# Mutating a minibinder against ribonuclease VapC

The target is ribonuclease VapC from Brevundimonas.

Target sequence: MSRADARLVSRFDGPYPRRSRSVSAVFDASVVVKWFIDDPLADAAIEARKIHGSAVAPDLMLIEAANVFRRYVVRGELEASSATENLSVIPQVVDLADHRELISEAFDLACDLNHSMTDCLYAVMARRRGLPLVTADAKLARKLHAVRDMDVRLLSSPEI

Starting binder: NIDFETRNKFIEEFAKGVKLYKRKLEEAKGDEEKEKKIFRTFKKFLKFFKRLLDEEEIKEALN

Co-folded model of the target and the binder:
């Protein structure tokens, strides 16, 4: 009987690896910055952090966060000293890993999705580690929904 | 709300950061401007973890 016994479905859609599922997640800059600024999704970003014991990201996330804070500073929405303090704290609350070994796979994914290379680095890190990706980017989440072996969690308000 | 394993990871990461900030303050000893910047950054670090941990968990991890 090739009508799916649970064995085939279980190997693809079965439980995530226990050591990584409830403990860690990959967070992109769109979420991490919301831990430090006033934002309609700030509370949701903290709640998403509380679900996972550690936060992981490719190290380029810090550069992306810096660009977000720079825009807030230029708009008068964040003090420049506060922005530099935020950037100093982020490496202590997110485990930043080298993005360079992800480049080749991220490039293939970016071409397949016709989506930015940098966003695909987060997705590839999450996929390689068997971790969910938490993002506030609805376009990225939508594109990743069709990708096998991706666990994407879009930040939304209010969180249930 | 937060399971025991996740809470322990938060405590571990908080304690690691406290160690780091203590070391940074010792290295900056005598440099008033640097000490103030490190302390302000530590207060932001602490504020972040106060949103994840309760007061008793913070106190325990500072020991």
């Amino acid at each position: 009987m090739s009508r799916a016994d649970a064995r085939l479905v279980s190997r693809f859609d079965g439980p995530y690896p226990r050591r990584s599922r409830s403990v860690s997640a990959v967070f992109d800059a769109s979420v991490v910055v919301k831990w430090f600024i006033d934002d309609p999704l700030a509370d949701a970003a903290i709640e998403a952090r509380k679900i996972h014991g550690s936060a992981v990201a490719p190290d380029l996330m810090l550069i992306e966060a810096a660009n977000v804070f720079r825009r807030y500073v230029v708009r008068g929405e964040l003090e420049a000293s506060s922005a530099t303090e935020n950037l100093s704290v982020i490496p202590q609350v997110v485990d930043l890993a080298d993005h360079r070994e992800l480049i080749s796979e991220a490039f293939d994914l970016a071409c397949d999705l016709n989506h930015s290379m940098t966003d695909c680095l987060y997705a590839v890190m999450a996929r390689r580690r068997g971790l969910p990706l938490v993002t506030a980017d609805a376009k990225l989440a939508r594109k990743l929904h069709a990708v096998r072996d991706m666990d994407v969690r879009l930040l939304s308000s209010p969180e249930i | 709300n937060i399971d025991f394993e996740t809470r322990n990871k938060f405590i571990e990461e908080f304690a690691k950061g406290v160690k780091l900030y203590k070391r940074k303050l010792e290295e900056a000893k005598g440099d008033e401007e640097k000490e103030k910047k490190i302390f302000r950054t530590f207060k932001k670090f602490l504020k972040f973890f106060k949103r994840l941990l309760d007061e008793e968990e913070i106190k325990e991890a500072l020991n």

All structures and binding effects here are computed predictions, not laboratory measurements.

## Round 1: K44W+F48A+R51E

On the binder's second helix, K44 hydrogen-bonds to target S82 and N86, and F48 rests against target W35, I46 and V93. Binder R51 bonds to the target's W35 backbone and pairs with its D43.

In this model, the mutations appear to leave the binder far worse at binding. No reliable bound structure emerges. Losing an aromatic ring and polar links together probably hurts, though no single mutation can be blamed.

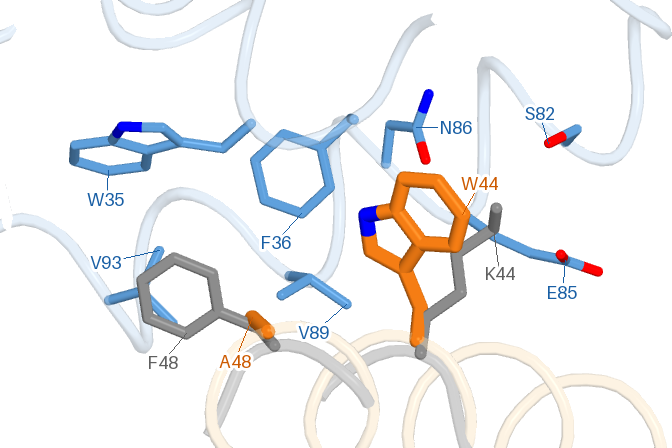
K44W and F48A overlaid on the earlier pose near target W35 and N86, with old side chains gray, new ones orange and target residues blue. Throughout, dashed lines are the polar contacts of just the one model drawn; a bond that most other predictions lack is treated as absent in the text.

## Round 2: F45Q

Binder F45, also on the second helix, lies against target V89, Q92 and V93.

With F45Q, predicted binding weakens. Glutamine keeps V89 and hydrogen-bonds to Q92 but loses V93, suggesting that a polar group poorly replaces hydrophobic cover over these valines.

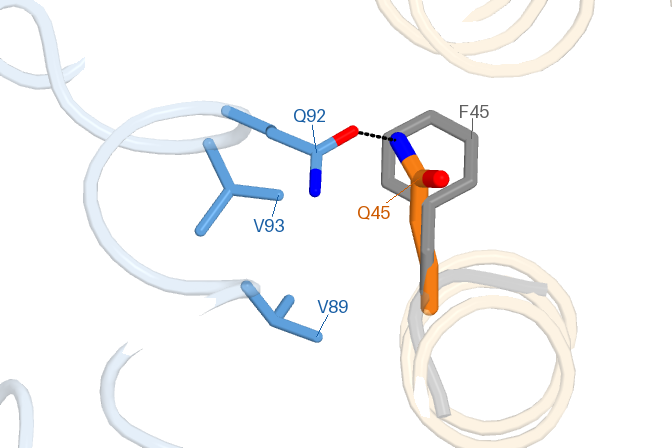
F45Q beside target V89, Q92 and V93.

## Round 3: F10Y

On the binder's first helix, F10 touches target R49, K50, H52 and G53, where a helix gives way to a loop.

This variant is predicted to bind more loosely than the running best. Tyrosine hydrogen-bonds to the backbone of R49, K50 and H52, but those bonds may not repay the cost of accommodating a larger side chain.

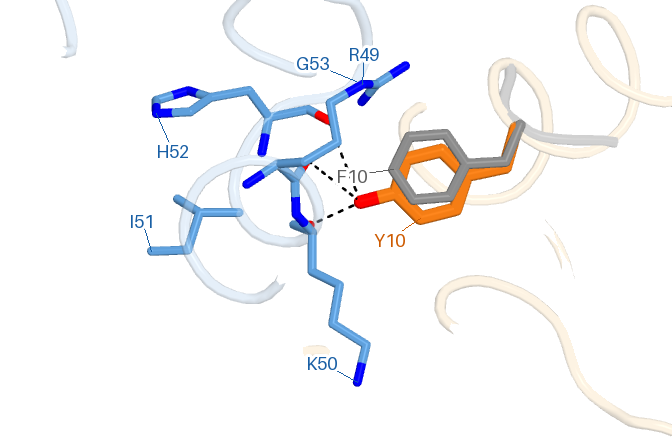
F10Y near target R49, K50 and H52, with the old binder overlaid on the new pose.

## Round 4: K9I+L20I+F45L

Binder K9 touches target V23 and G53, binder L20 meets target Q92, and binder F45 covers the target's V89, Q92 and V93.

The modelled binder appears no better or worse, so the starting design stays. I9 keeps only G53, I20 grazes Q92 and L45 keeps only V89. New contacts may compensate: binder Y21 hydrogen-bonds to target Q92, and binder F49 reaches target V93.

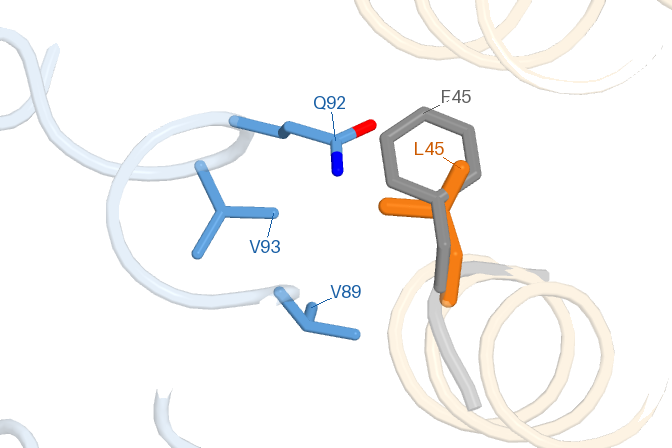
F45L beside target V89, Q92 and V93.

## Round 5: F48L

Binder F48 sits against the hydrophobic patch of target W35, I46 and V93.

With F48L, computed binding weakens. Leucine holds W35 and V93 but lets go of I46, a loss that may matter in this version of the binder.

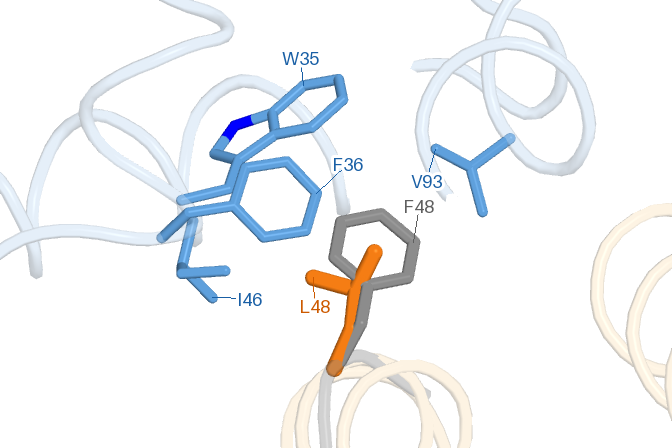
F48L near target W35, I46 and V93, with the old binder overlaid on the new pose.

## Round 6: E13Q+T41Y+L52W

Binder E13 forms a salt bridge with target R49. Binder T41 touches target S88, and binder L52 leans on target R49 and K50.

Binding is expected to be far looser than for the running best, and the binder cannot be placed with confidence. Two bulky rings may crowd the interface, but their effect cannot be separated from the lost charge.

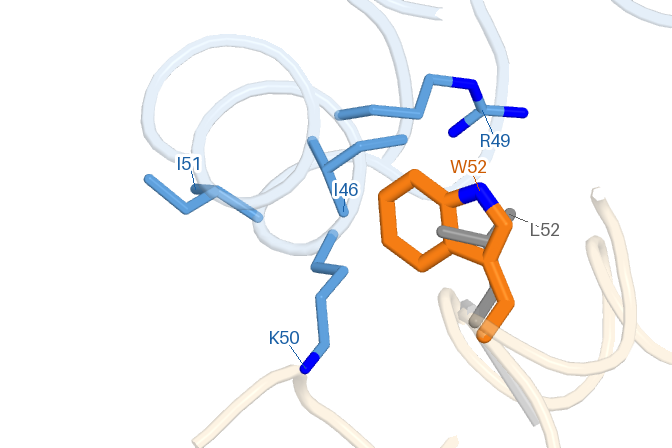
L52W overlaid on the earlier pose near target R49 and K50.

## Round 7: Y21D

Y21, on the binder's first helix, only brushes target S88, V89 and Q92.

In this model, Y21D leaves the binder much worse at binding, with no dependable placement. Such light contacts do not explain the drop. Perhaps the ring supports the binder's fold, or a charge is poorly tolerated here.

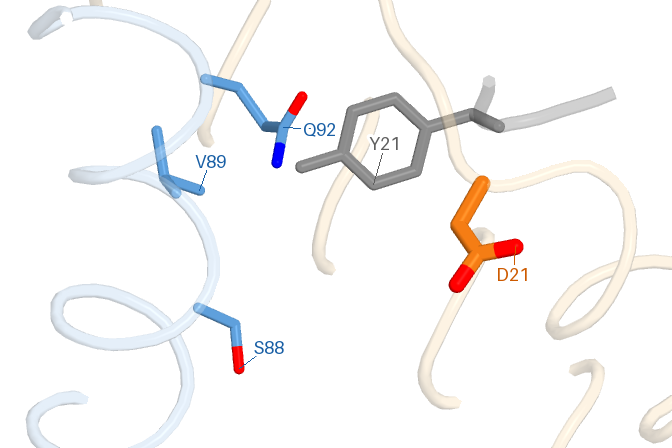
Y21D overlaid on the earlier pose near target S88, V89 and Q92.

## Round 8: F10H

The running best is still the starting design, whose F10 contacts target R49, K50, H52 and G53.

With F10H, predicted binding improves, and this becomes the running best. Histidine touches K50 and G53 and hydrogen-bonds to the K50 backbone, while binder I2 gains target I51. Tyrosine also makes backbone bonds, so histidine's smaller size may be the difference.

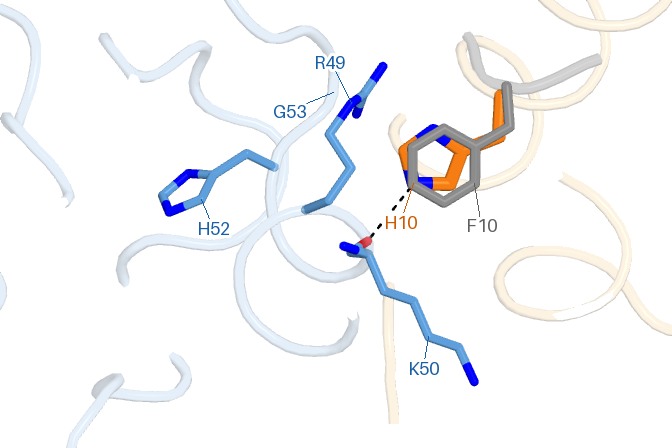
F10H beside target R49, K50, H52 and G53.

## Round 9: T6E

On the first helix of the F10H binder, T6 touches target S22 and hydrogen-bonds to its backbone.

The prediction is looser binding than the running best. Glutamate lies against target H52 and G53 instead, suggesting that a long, charged side chain fits less well than a compact one.

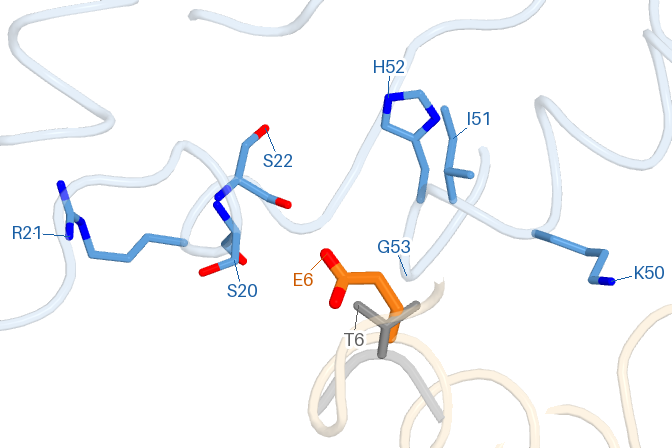
T6E among target S22, H52 and G53.

## Round 10: N1Y+K9R+L52G

N1, at the binder's tip, has no lasting target contact. Binder K9 touches target G53, and binder L52 rests on target R49 and K50.

The modelled binder appears far worse, and it shifts on the target. Y1 stays free and R9 keeps G53, but G52 holds nothing. Binder H10 loses its backbone bond, and binder K44 and F45 lose packing against target N86 and V89, respectively. Removing leucine is a plausible cause, though it is not tested alone.

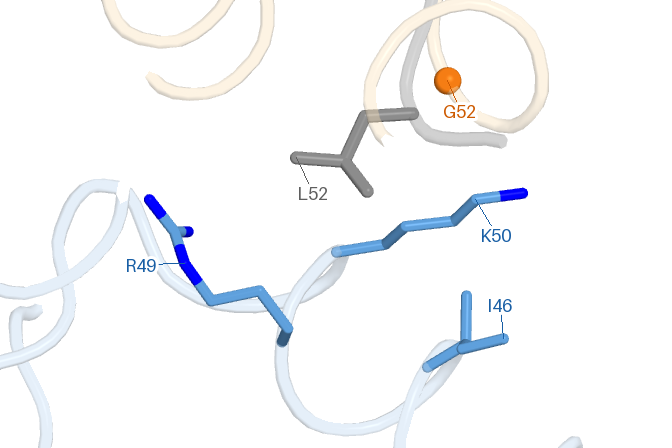
L52G beside target I46, R49 and K50.

## Round 11: R51H

In this comparison, binder R51 lies against target I46.

With R51H, predicted binding holds steady, and the mutation is not kept. Histidine preserves the I46 contact, which may be enough, although binder K44 loses packing against target N86.

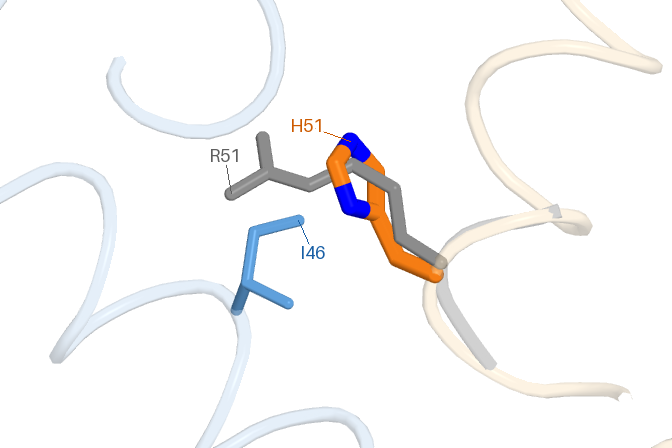
R51H near target I46, with the old binder overlaid on the new pose.

## Round 12: F48L

F48L returns in the F10H binder, where F48 touches target W35, I46, R49 and V93.

The variant is predicted to be on par with the running best, so F48 stays. Leucine again holds only W35 and V93. Binder E5 gains target V23, and target V89 passes from binder F45 to T41. The contrast with round 5 suggests that leucine's cost depends on the surrounding interface.

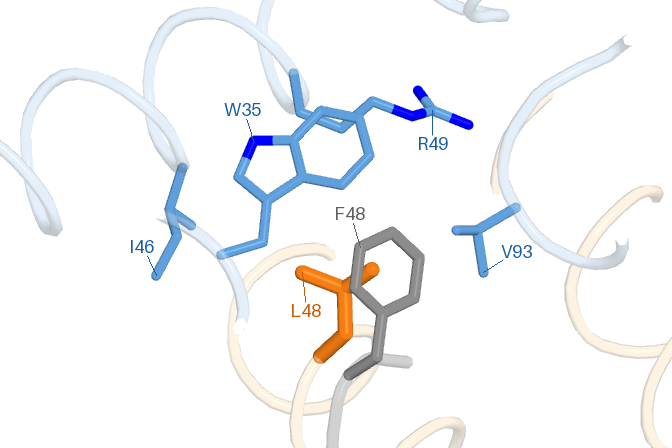
F48L beside target W35, I46, R49 and V93.

## Round 13: H10T+R40H+T41V

Binder H10 bonds to the target's K50 backbone. On the second helix, binder R40 forms a salt bridge with target E85, and binder T41 touches target S88.

In this model, the trio appears to improve binding, and all three mutations carry forward. T10 only skims target H52 and G53, H40 touches E85 without the bridge, and V41 spans target E85, S88 and V89. Binder E5 and K9 gain target V23, K9 also reaches target S54, and binder E13 loses its bridge to target R49.

Valine's broader packing and a resettled first helix may outweigh the lost polar links, but no mutation earns the credit alone.

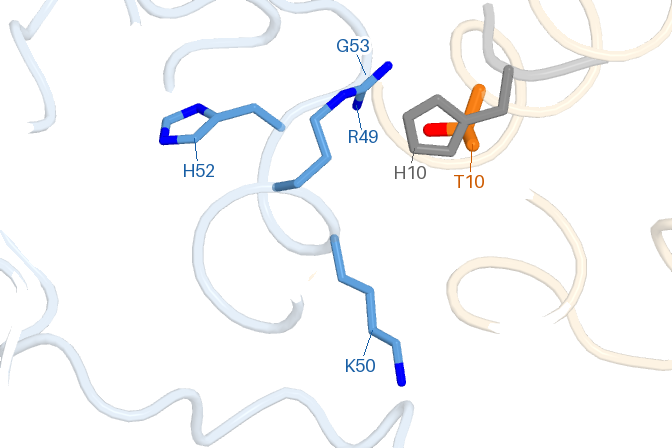
H10T beside target K50, H52 and G53.

## Round 14: T6V

In the new running best, binder T6 touches target H52.

With T6V, computed binding holds steady, and threonine stays. The similarly sized valine keeps H52 and adds target R21. Binder I2 and D3 also engage R21, but I2 leaves target K50 and I51, so gains and losses may cancel.

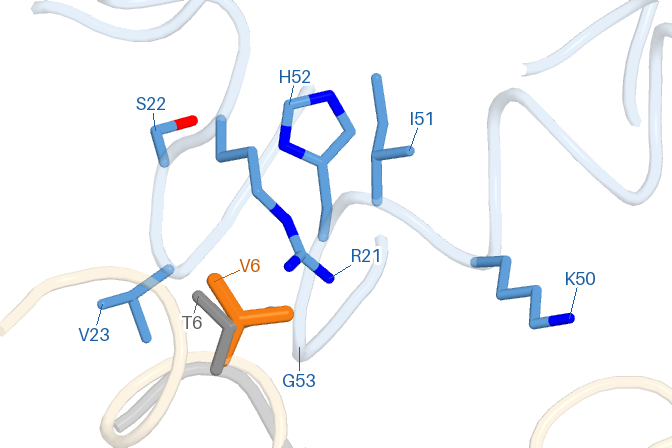
T6V near target R21, K50, I51 and H52.

## Round 15: D54S

Binder D54 sits in a loop with no persistent target contact.

Binding is expected to match the running best, which stays unchanged. Serine is equally detached, probably explaining the tie, although binder E13 regains its salt bridge with target R49.

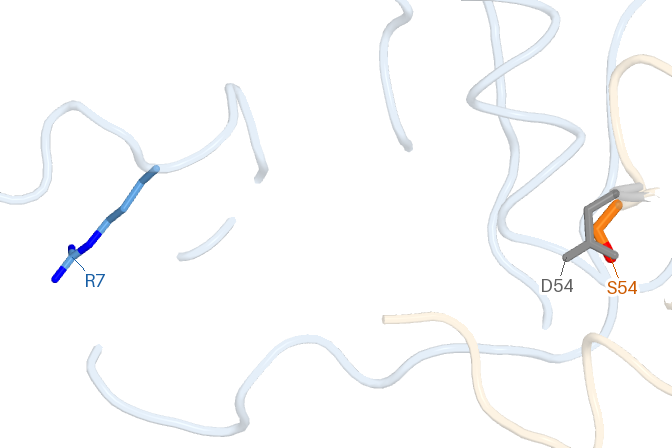
D54S shown with target R7.

## Round 16: E5D+E13R+L52M

Binder E5 touches target V23, binder E13 meets target S54, and binder L52 lies against target R49 and K50.

The modelled binder appears worse at binding, so the mutations are dropped. D5 hardly reaches V23, while M52 keeps leucine's partners. R13 turns to bond with the target's Q92 backbone and pair with its D95.

Binder Y21 loses its hydrogen bond to Q92, and binder K9 and V41 lose target S54 and V89, respectively. The new links may come at the expense of more useful ones.

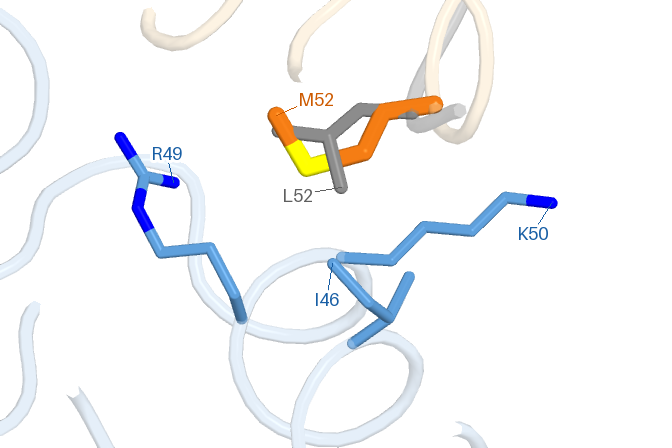
L52M beside target I46, R49 and K50.

## The resulting design

The best design overall carries F10T+R40H+T41V. It is predicted to bind far better than the start, with a confidently modelled interface.

Final binder: NIDFETRNKTIEEFAKGVKLYKRKLEEAKGDEEKEKKIFHVFKKFLKFFKRLLDEEEIKEALN

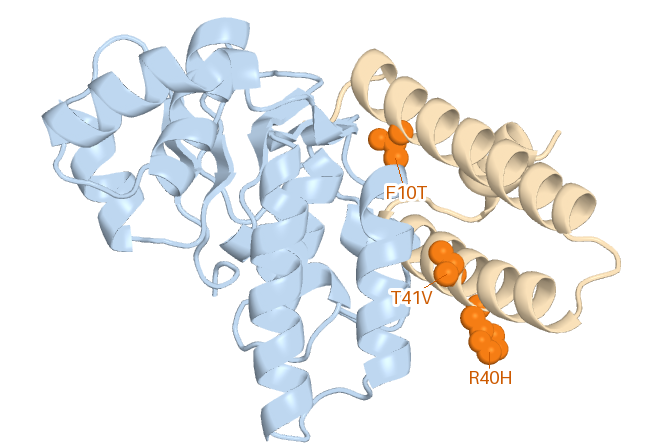
The final complex, with the target pale blue, the binder pale orange and side chains that differ from the start as orange spheres.

## What VapC wants from a binder

The predictions favor a hydrophobic face on the binder's second helix. V41 and F45 cover the target's surface around V89, F48 meets target W35, I46 and V93, and L52 lies along target R49 and K50. Leucine can stand in at binder position 45 or 48 in some settings, without predicted gain.

Hydrogen bonds border this face: binder K44 to target S82 and N86, binder Y21 to target Q92, and binder R51 to the target's W35 backbone, though histidine is tolerated at 51. On the first helix, the predictions favor compact, uncharged residues at 6 and polar residues smaller than phenylalanine at 10.

They disfavor aspartate at binder position 21, glutamate at 6, tyrosine at 10 and glutamine at 45. Combinations that strip the side chain from 48 or 52, or put large rings at 41 and 52, fare very poorly. An added hydrogen bond or salt bridge does not by itself promise tighter predicted binding.